# Side-chain changes in an antibody Fv modelled against a DUF2336 protein

The surface covered by the binder is a patch of helices and connecting loops on a DUF2336 domain-containing protein from Hyphomicrobiales. It combines acidic residues, small nonpolar side chains and exposed backbone. The binder is an antibody Fv with heavy (HC) and light (LC) chains, each numbered sequentially. Nothing here has been made or assayed; all structures and binding effects are predictions.

Target sequence: MAGRLPPDDAEMRAVYDGLIAAGVKPEPAPPPAPLVPASISDRQFAQVLALDDVVTKAEALAWAARGELPQTLKDALTEIPEAEGQRFGAEMMLSAATLYERSHPLVPMLGALLGYDAAALDDLWTRGAAL

Starting design: VH: EVQLVESGGGLVQPGRSLRLSCAASGFTFSVSNMHWVRQVPGKGLEWVSGIRINGKSLGYVKSVKGRFTISRDNAKNSLYLQMNSLRAEDTALYYCVKYKLSDLGVPYLSSWGQGTLVTVSS VL: DIQMTQSPSTLSASVGDRVTITCRASQSIGDNLAWYQQKPGKAPKFLIYKASNLARGTPSRFSGSGDGTEFSLTISSLQPDDFATYYCLEDNLSSMTFGQGTKVEIK

Backbone model:
């Protein structure tokens, strides 16, 4: 991850292209998969984490209203390495971002700490966007 | 220093239950994902289950689904594995494992306890 | 569930030999493959992430390759410290699958 981040979706495109070049033929077009929202608001993110019991409802309200980070997230930040400024970057994002991009490089790192793999993060964004 | 101390193993008959515990110290347990990994003596490693910081399971290996339950008590810095309907195939050394980010921001199974031996035999 | 198959199960080699261990996934896992080293009585040690990247502290004689379903770990010149059992791991936080292990023994 750090220092070897995936290219801007080039790796995923290469996987798809390799399958096609290898003669893997898709079945007749399946129904489109539901799109994962590209972003959710800071309020939606705080709310969906509270619904998942990652933070309390009181903490989520204070976070959304005044930018007061929940203690759970402050504690989780201490587990992020600082060698390339990742902890400070995550702290700035959690404290100040008004929009959370699913594709942001810090999102998988935070997900790993909170127990959210890629599919669980996609679900989190999908549920958050509906709030 | 991270320390993980497993307990609760022993010799039990098939069909019986055991509860494994893991006492954690030296890190912020409440924000660490935790896992159980087992190893049959002289054989390979098998992931058993993992748990999120909020106490929701991350899932179970197929052979234990419906029989084992992972849980945690963040106030006591403790991880648990309730093992019901034990079978001979569950005989193994059970490790409590912390999942963390490396210096490079890469998640991995970082700290392992010494393991607690579960023997399921008639 | 994804199955991870390692070969060989046991490999006899001498100090200085080049050894290669393979790991095959039952379905594509992209590059989500890690390698761990375990010595008897010790916890597994993290060696390689994302198929080919050395973890900090892994000697440069170790290398990994592969993508999709076929992966390998190579030790270019085997050292006394390298006699151990090696595991590949498909590391997906909510589901993890180890290979059965490859024991590298002194010939």
């Amino acid at each position: 991850m750090a220092g070897r981040l995936p290219p801007d979706d080039a790796e995923m495109r290469a996987v798809y292209d390799g399958l096609i070049a290898a003669g893997v033929k898709p079945e007749p077009a399946p129904p489109p998969a539901p799109l994962v929202p590209a972003s959710i608001s800071d309020r939606q993110f705080a709310q969906v984490l509270a619904l998942d019991d990652v933070v309390t409802k009181a903490e989520a309200l204070a976070w959304a209203a005044r930018g007061e980070l929940p203690q759970t997230l402050k504690d989780a930040l201490t587990e992020i390495p600082e060698a390339e400024g990742q902890r400070f970057g995550a702290e700035m994002m959690l404290s100040a971002a008004t929009l959370y991009e699913r594709s942001h490089p810090l999102v998988p790192m935070l997900g790993a700490l909170l127990g959210y793999d890629a599919a669980a993060l996609d679900d989190l964004w999908t549920r958050g966007a509906a709030l | 220093e991270v320390q993980l101390v497993e307990s609760g193993g022993g010799l039990v008959q098939p069909g019986r239950s055991l509860r494994l515990s893991c006492a954690a110290s030296g890190f912020t347990f409440s924000v660490s994902n935790m896992h159980w990994v087992r190893q049959v003596p002289g054989k390979g490693l098998e992931w058993v289950s993992g748990i999120r910081i909020n106490g929701k399971s991350l899932g179970y290996v197929k052979s234990v689904k419906g029989r084992f339950t992972i849980s945690r008590d963040n106030a006591k810095n403790s991880l648990y594995l309730q093992m019901n309907s034990l079978r001979a195939e569950d005989t193994a050394l059970y490790y409590c494992v912390k999942y963390k980010l490396s210096d490079l921001g890469v998640p991995y199974l970082s700290s392992w306890g010494q393991g607690t031996l579960v023997t399921v035999s008639s | 569930d994804i199955q991870m198959t390692q070969s060989p199960s046991t490999l006899s080699a001498s100090v200085g030999d080049r050894v290669t261990i393979t790991c095959r996934a039952s379905q594509s896992i992209g590059d989500n493959l890690a390698w761990y080293q375990q010595k008897p009585g010790k916890a597994p040690k993290f060696l390689i992430y994302k198929a080919s990247n050395l973890a900090r502290g892994t000697p440069s004689r170790f290398s990994g390759s592969g993508d999709g379903t076929e992966f390998s770990l190579t030790i270019s010149s085997l050292q006394p410290d390298d006699f151990a059992t090696y595991y590949c791991l498909e590391d997906n936080l909510s589901s993890m699958t180890f290979g059965q292990g490859t024991k590298v023994e002194i010939k």

At the outset, HC CDR-H1 lies against target T72, D75 and A76, while CDR-H3 reaches E79 to P81. Both chains meet the target segment from A112 to D117. Each step is compared with the parent sequence, the best design up to that point.

## 1. HC position 54

By the model's reckoning, changing HC N to R at position 54 gives about as good a binder as the parent sequence. In CDR-H2, the asparagine hydrogen-bonds to the backbone of target D52. Arginine instead bonds to the backbone of D53, forms a salt bridge with its side chain and rests on V54, while HC V31 loses contact with target T72. The gains and losses may cancel, and asparagine stays.

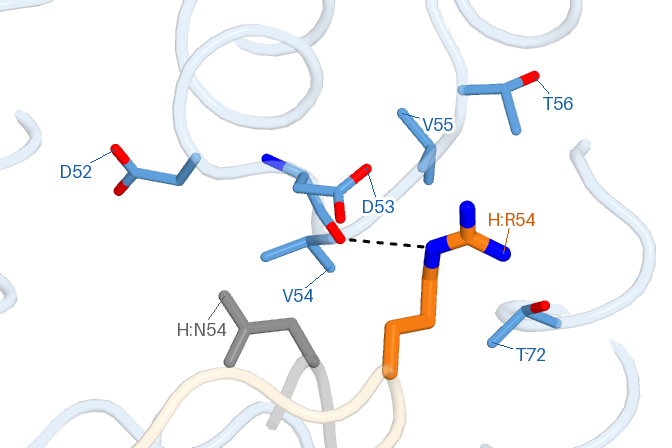
HC N to R at position 54 near target D52, D53 and V54, with the old side chain gray, the new one orange and the target blue. Each close-up shows one of several predicted models, with close polar atoms joined by dashes; the text counts only contacts that most of the models share.

## 2. LC positions 91 and 93

Consider LC D to N at position 91 with L to I at position 93. Predicted affinity rises. Within CDR-L3, residue 91 has no persistent target contact in either form. Isoleucine at 93 keeps the leucine's contacts with target G115 and D117 but exchanges Y116 for A112. Its branched shape may fit better, or losing a negative charge may help near an acidic target. The two effects cannot be separated, and both changes are carried forward.

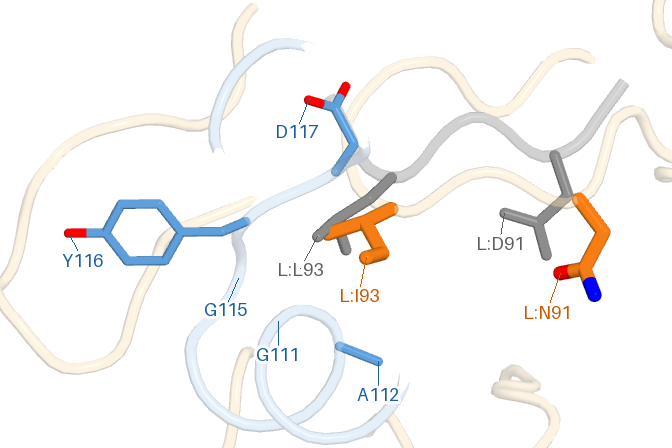
LC D to N at position 91 and L to I at position 93, with target A112, G115, Y116 and D117.

## 3. HC positions 28 and 53

The computed result for HC T to K at position 28 with I to Y at position 53 is a large setback. Lysine keeps the threonine's contact with target D75 and adds a salt bridge. Tyrosine, replacing an isoleucine that only grazes the target, hydrogen-bonds to the backbone of V54 and presses on T72 and L114. Nearby, HC R52 loses target Y116, and HC N54 moves its backbone bond from target D52 to D53. The ring may displace CDR-H2, although neither change is tried alone. Both are discarded.

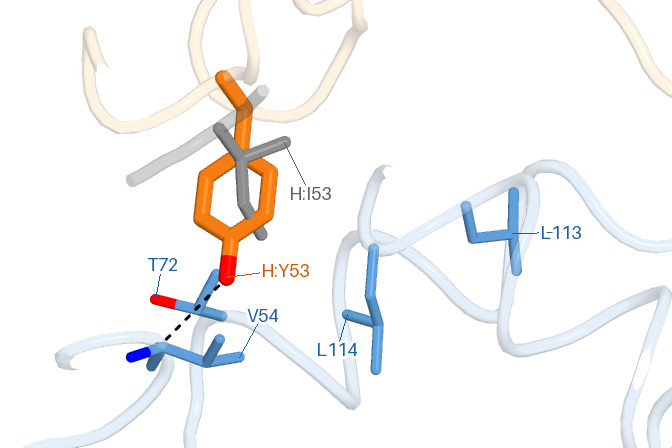
HC I to Y at position 53, with target V54, T72, L113 and L114.

## 4. HC position 58 and LC position 93

Changing HC L to A at position 58 and LC I to P at position 93 is predicted to be strongly unfavorable for binding. Alanine loses the leucine's contact with target G115, and proline gives up A112 and G115, retaining only D117. A new salt bridge from HC K56 to target D53 does not compensate. Glycine lets nonpolar side chains approach the backbone closely, and removing this cover probably explains the loss. Neither change is kept.

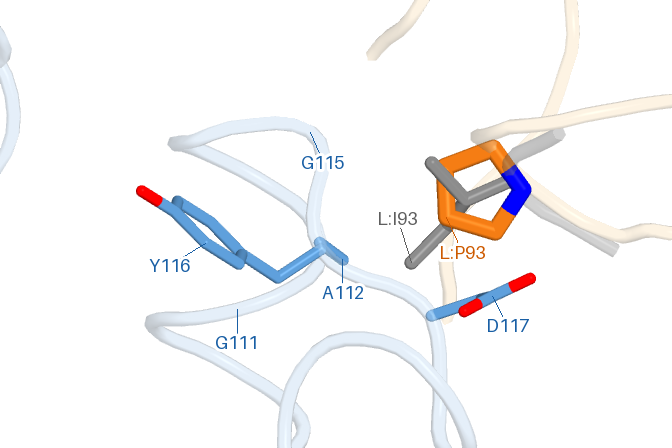
LC I to P at position 93, with target A112, G115 and D117.

## 5. HC positions 104 and 105

In the model, the variant with HC L to T at position 104 and G to P at position 105 binds far more weakly than the parent sequence. Residue 104 shifts its marginal contact from target Q86 to P81. Proline loses the glycine's faint contacts with P81, Q86 and M109, and LC I93 leaves target A112. These small losses hardly explain the result; proline may forbid a CDR-H3 conformation that glycine allows. The parent sequence stands.

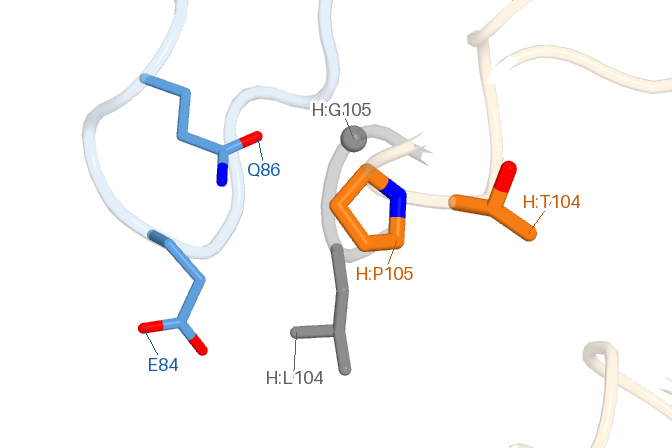
HC L to T at position 104 and G to P at position 105, with target E84 and Q86.

## 6. HC position 28

With HC T to I at position 28, the computed affinity for the target increases. Both residues lie against target D75, so the contacts offer no clear explanation. Isoleucine retains threonine's branching but replaces the hydroxyl with a larger nonpolar group, which may cover the helix surface more fully. The change joins the parent sequence.

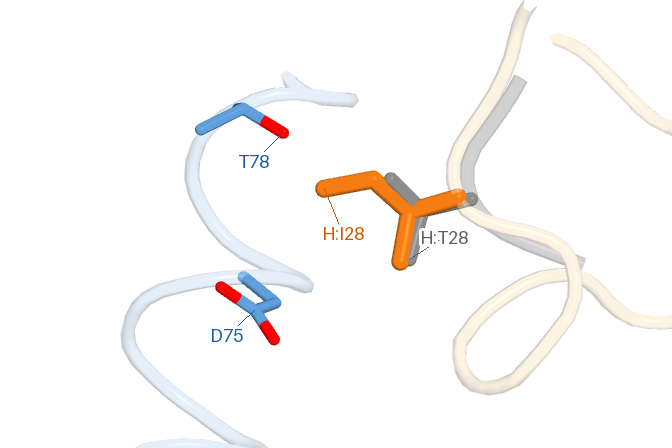
HC T to I at position 28, with target D75 and T78.

## 7. HC positions 31 and 103

For HC V to Y at position 31 with D to W at position 103, the prediction is a severe setback. In the parent sequence, the valine sits against target T72, D75 and A76, and the aspartate's backbone hydrogen-bonds to Q86. The variant cannot be placed reliably on the target, so its contacts are unknown. Either aromatic ring might be too large for its site, and both changes are dropped.

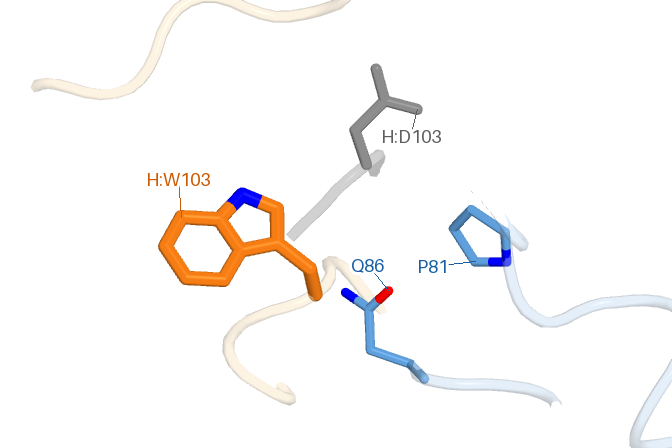
HC D to W at position 103, laid onto the earlier design's pose beside target P81 and Q86.

## 8. HC position 54 and LC position 94

Together, HC N to Q at position 54 and LC S to G at position 94 are computed to be about neutral for binding. Glutamine preserves the bond to the backbone of target D52 and the contact with D53, and also reaches V54. Glycine forfeits the serine's hydrogen bond to target D117. Either that bond matters little or the glutamine offsets its loss. The parent sequence is retained.

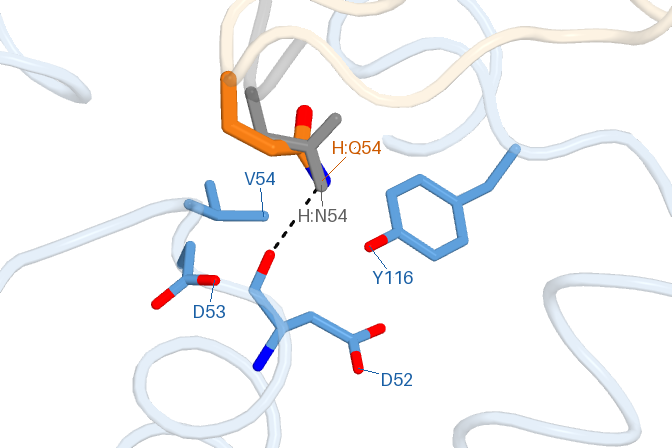
HC N to Q at position 54, with target D52, D53 and V54.

## 9. HC position 102

As modelled, HC S to T at position 102 yields a binder on a par with the parent sequence. Both side chains merely brush target P81, so the extra methyl group seems to have little to engage. The change is not adopted at this step.

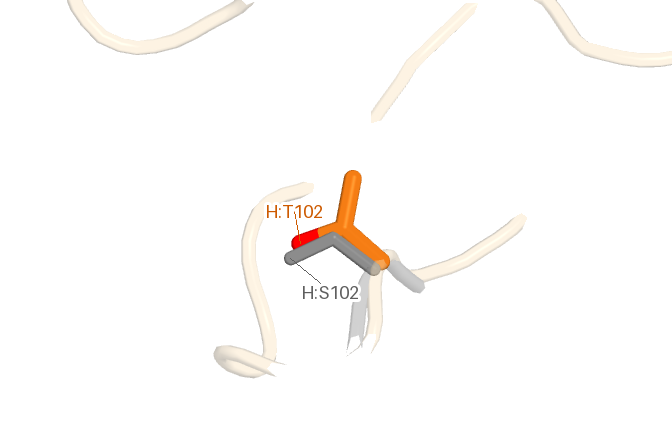
HC S to T at position 102, with no target residue close enough to be drawn.

## 10. HC position 104

Consider HC L to E at position 104. Predicted affinity is neither appreciably raised nor lowered, and leucine stays. Either residue only skims target Q86. Tolerance of so different a side chain suggests an exposed position and points, without proof, to the proline as the problem in step 5.

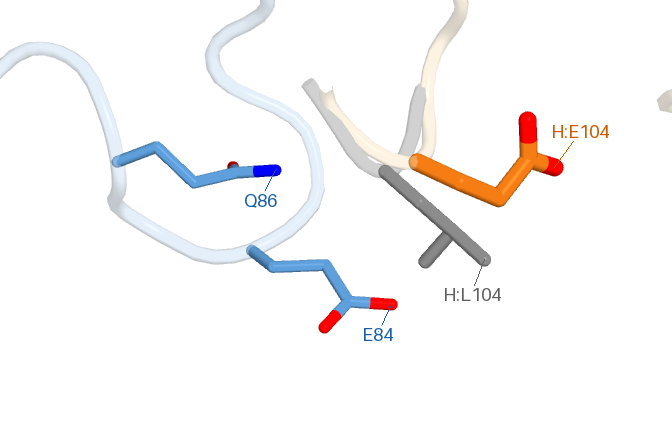
HC L to E at position 104, with target E84 and Q86.

## 11. HC position 105 and LC position 93

The modelled outcome of HC G to M at position 105 with LC I to Y at position 93 is a major setback. Methionine lies against target I80, Q86 and M109, where glycine makes little contact, and tyrosine adds Y116 to the isoleucine's partners. However, HC L101 loses target P81, and HC D103 loses its backbone bond to Q86. The added bulk may push CDR-H3 out of place, though the tyrosine could also contribute. Neither change is retained.

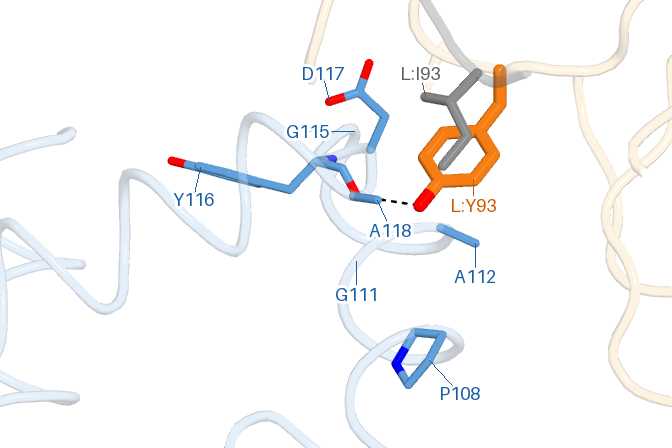
LC I to Y at position 93, with target A112, G115, Y116 and D117.

## 12. HC position 103 and LC position 94

Combining HC D to N at position 103 with LC S to R at position 94 is unfavorable for predicted binding. Residue 103 loses its backbone bond to target Q86 and only grazes P81, E84 and Q86. Arginine replaces the serine's hydrogen bond to target D117 with packing and a salt bridge. The lost CDR-H3 bond may outweigh that pairing, but the effects are not separable. Both changes are set aside.

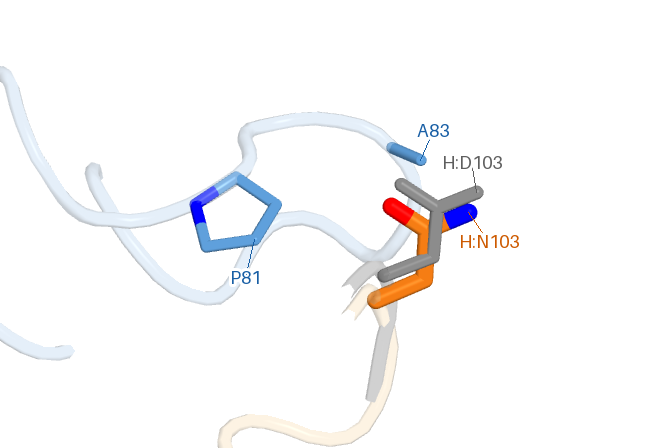
HC D to N at position 103, with target P81 and A83.

## 13. HC position 33

The model rates the variant with HC N to F at position 33 a much weaker binder than the parent sequence. This CDR-H1 asparagine hydrogen-bonds to the backbone of target A112 and L113, at the end of a helix. Phenylalanine rests on L113 and G115 but cannot donate such bonds, probably leaving backbone carbonyls covered and unpartnered. Asparagine is kept.

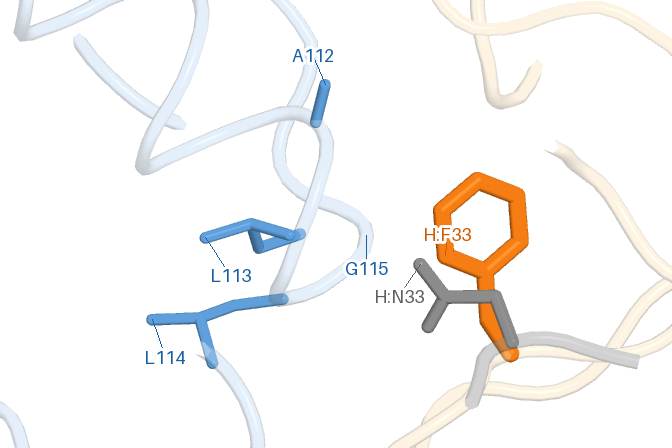
HC N to F at position 33, with target A112, L113, L114 and G115.

## 14. HC positions 99 and 102

HC Y to P at position 99, paired with S to T at position 102, raises the expected affinity. Residue 99 has no lasting target contact in either form, and residue 102 still just brushes target P81. Since the threonine alone is neutral in step 9, the proline is the likely source of the gain, perhaps by stiffening CDR-H3 in its bound shape. Both changes are carried forward.

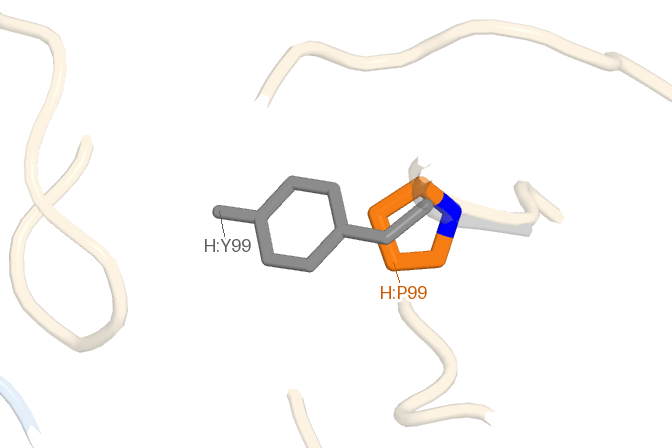
HC Y to P at position 99, with no target residue close enough to be drawn.

## 15. HC position 52

The prediction for HC R to V at position 52 is a large setback. Arginine hydrogen-bonds to the backbone of target G115 and lies along G115 and Y116, whereas valine contacts only L114. HC N54 also loses its hold on target D52 and D53. The long, polar side chain thus appears to anchor CDR-H2, and it stays.

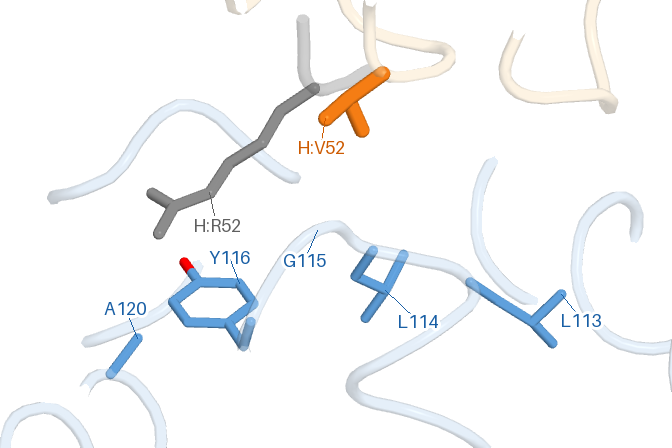
HC R to V at position 52, with target L114, G115 and Y116.

## What the predictions favor

The best design emerges from step 14 and carries HC I28, P99 and T102 with LC N91 and I93. It is predicted to bind far better than the starting design, through a confidently modelled interface.

Final design: VH: EVQLVESGGGLVQPGRSLRLSCAASGFIFSVSNMHWVRQVPGKGLEWVSGIRINGKSLGYVKSVKGRFTISRDNAKNSLYLQMNSLRAEDTALYYCVKPKLTDLGVPYLSSWGQGTLVTVSS VL: DIQMTQSPSTLSASVGDRVTITCRASQSIGDNLAWYQQKPGKAPKFLIYKASNLARGTPSRFSGSGDGTEFSLTISSLQPDDFATYYCLENNISSMTFGQGTKVEIK

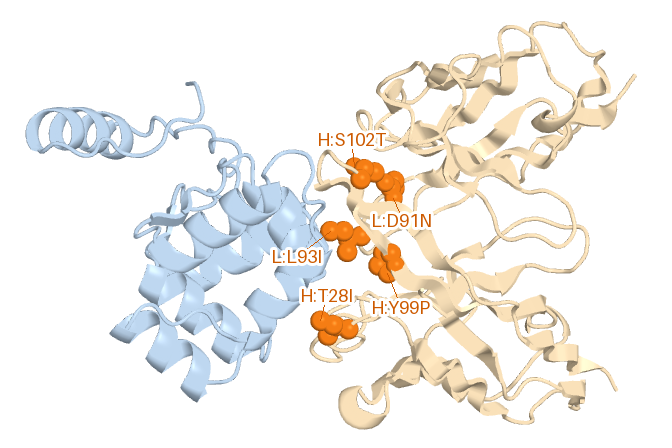
The final complex, with the target pale blue, the binder pale orange and side chains that differ from the start as orange spheres.

The predictions favor hydrogen-bond donors for the backbone of target A112, L113 and G115, supplied by HC N33 and R52. Aliphatic side chains surround them: HC L58 and LC I93 cover target G115, and HC L101 meets I80, P81 and L113. On the helix bearing target D75, the preferred design presents HC I28 and V31, with HC K98 pairing with E79; V31, L101 and K98 are never varied alone. In CDR-H3, the models favor proline at 99 and appear to prefer glycine at 105 and an intact backbone bond from D103 to target Q86. HC positions 54, 102 and 104 show some tolerance.

The changes to avoid are chiefly nonpolar replacements for the backbone-binding donors and, less certainly, bulky residues at close-fitting sites. Despite the target's acidity, no variant that adds a salt bridge is predicted to improve binding.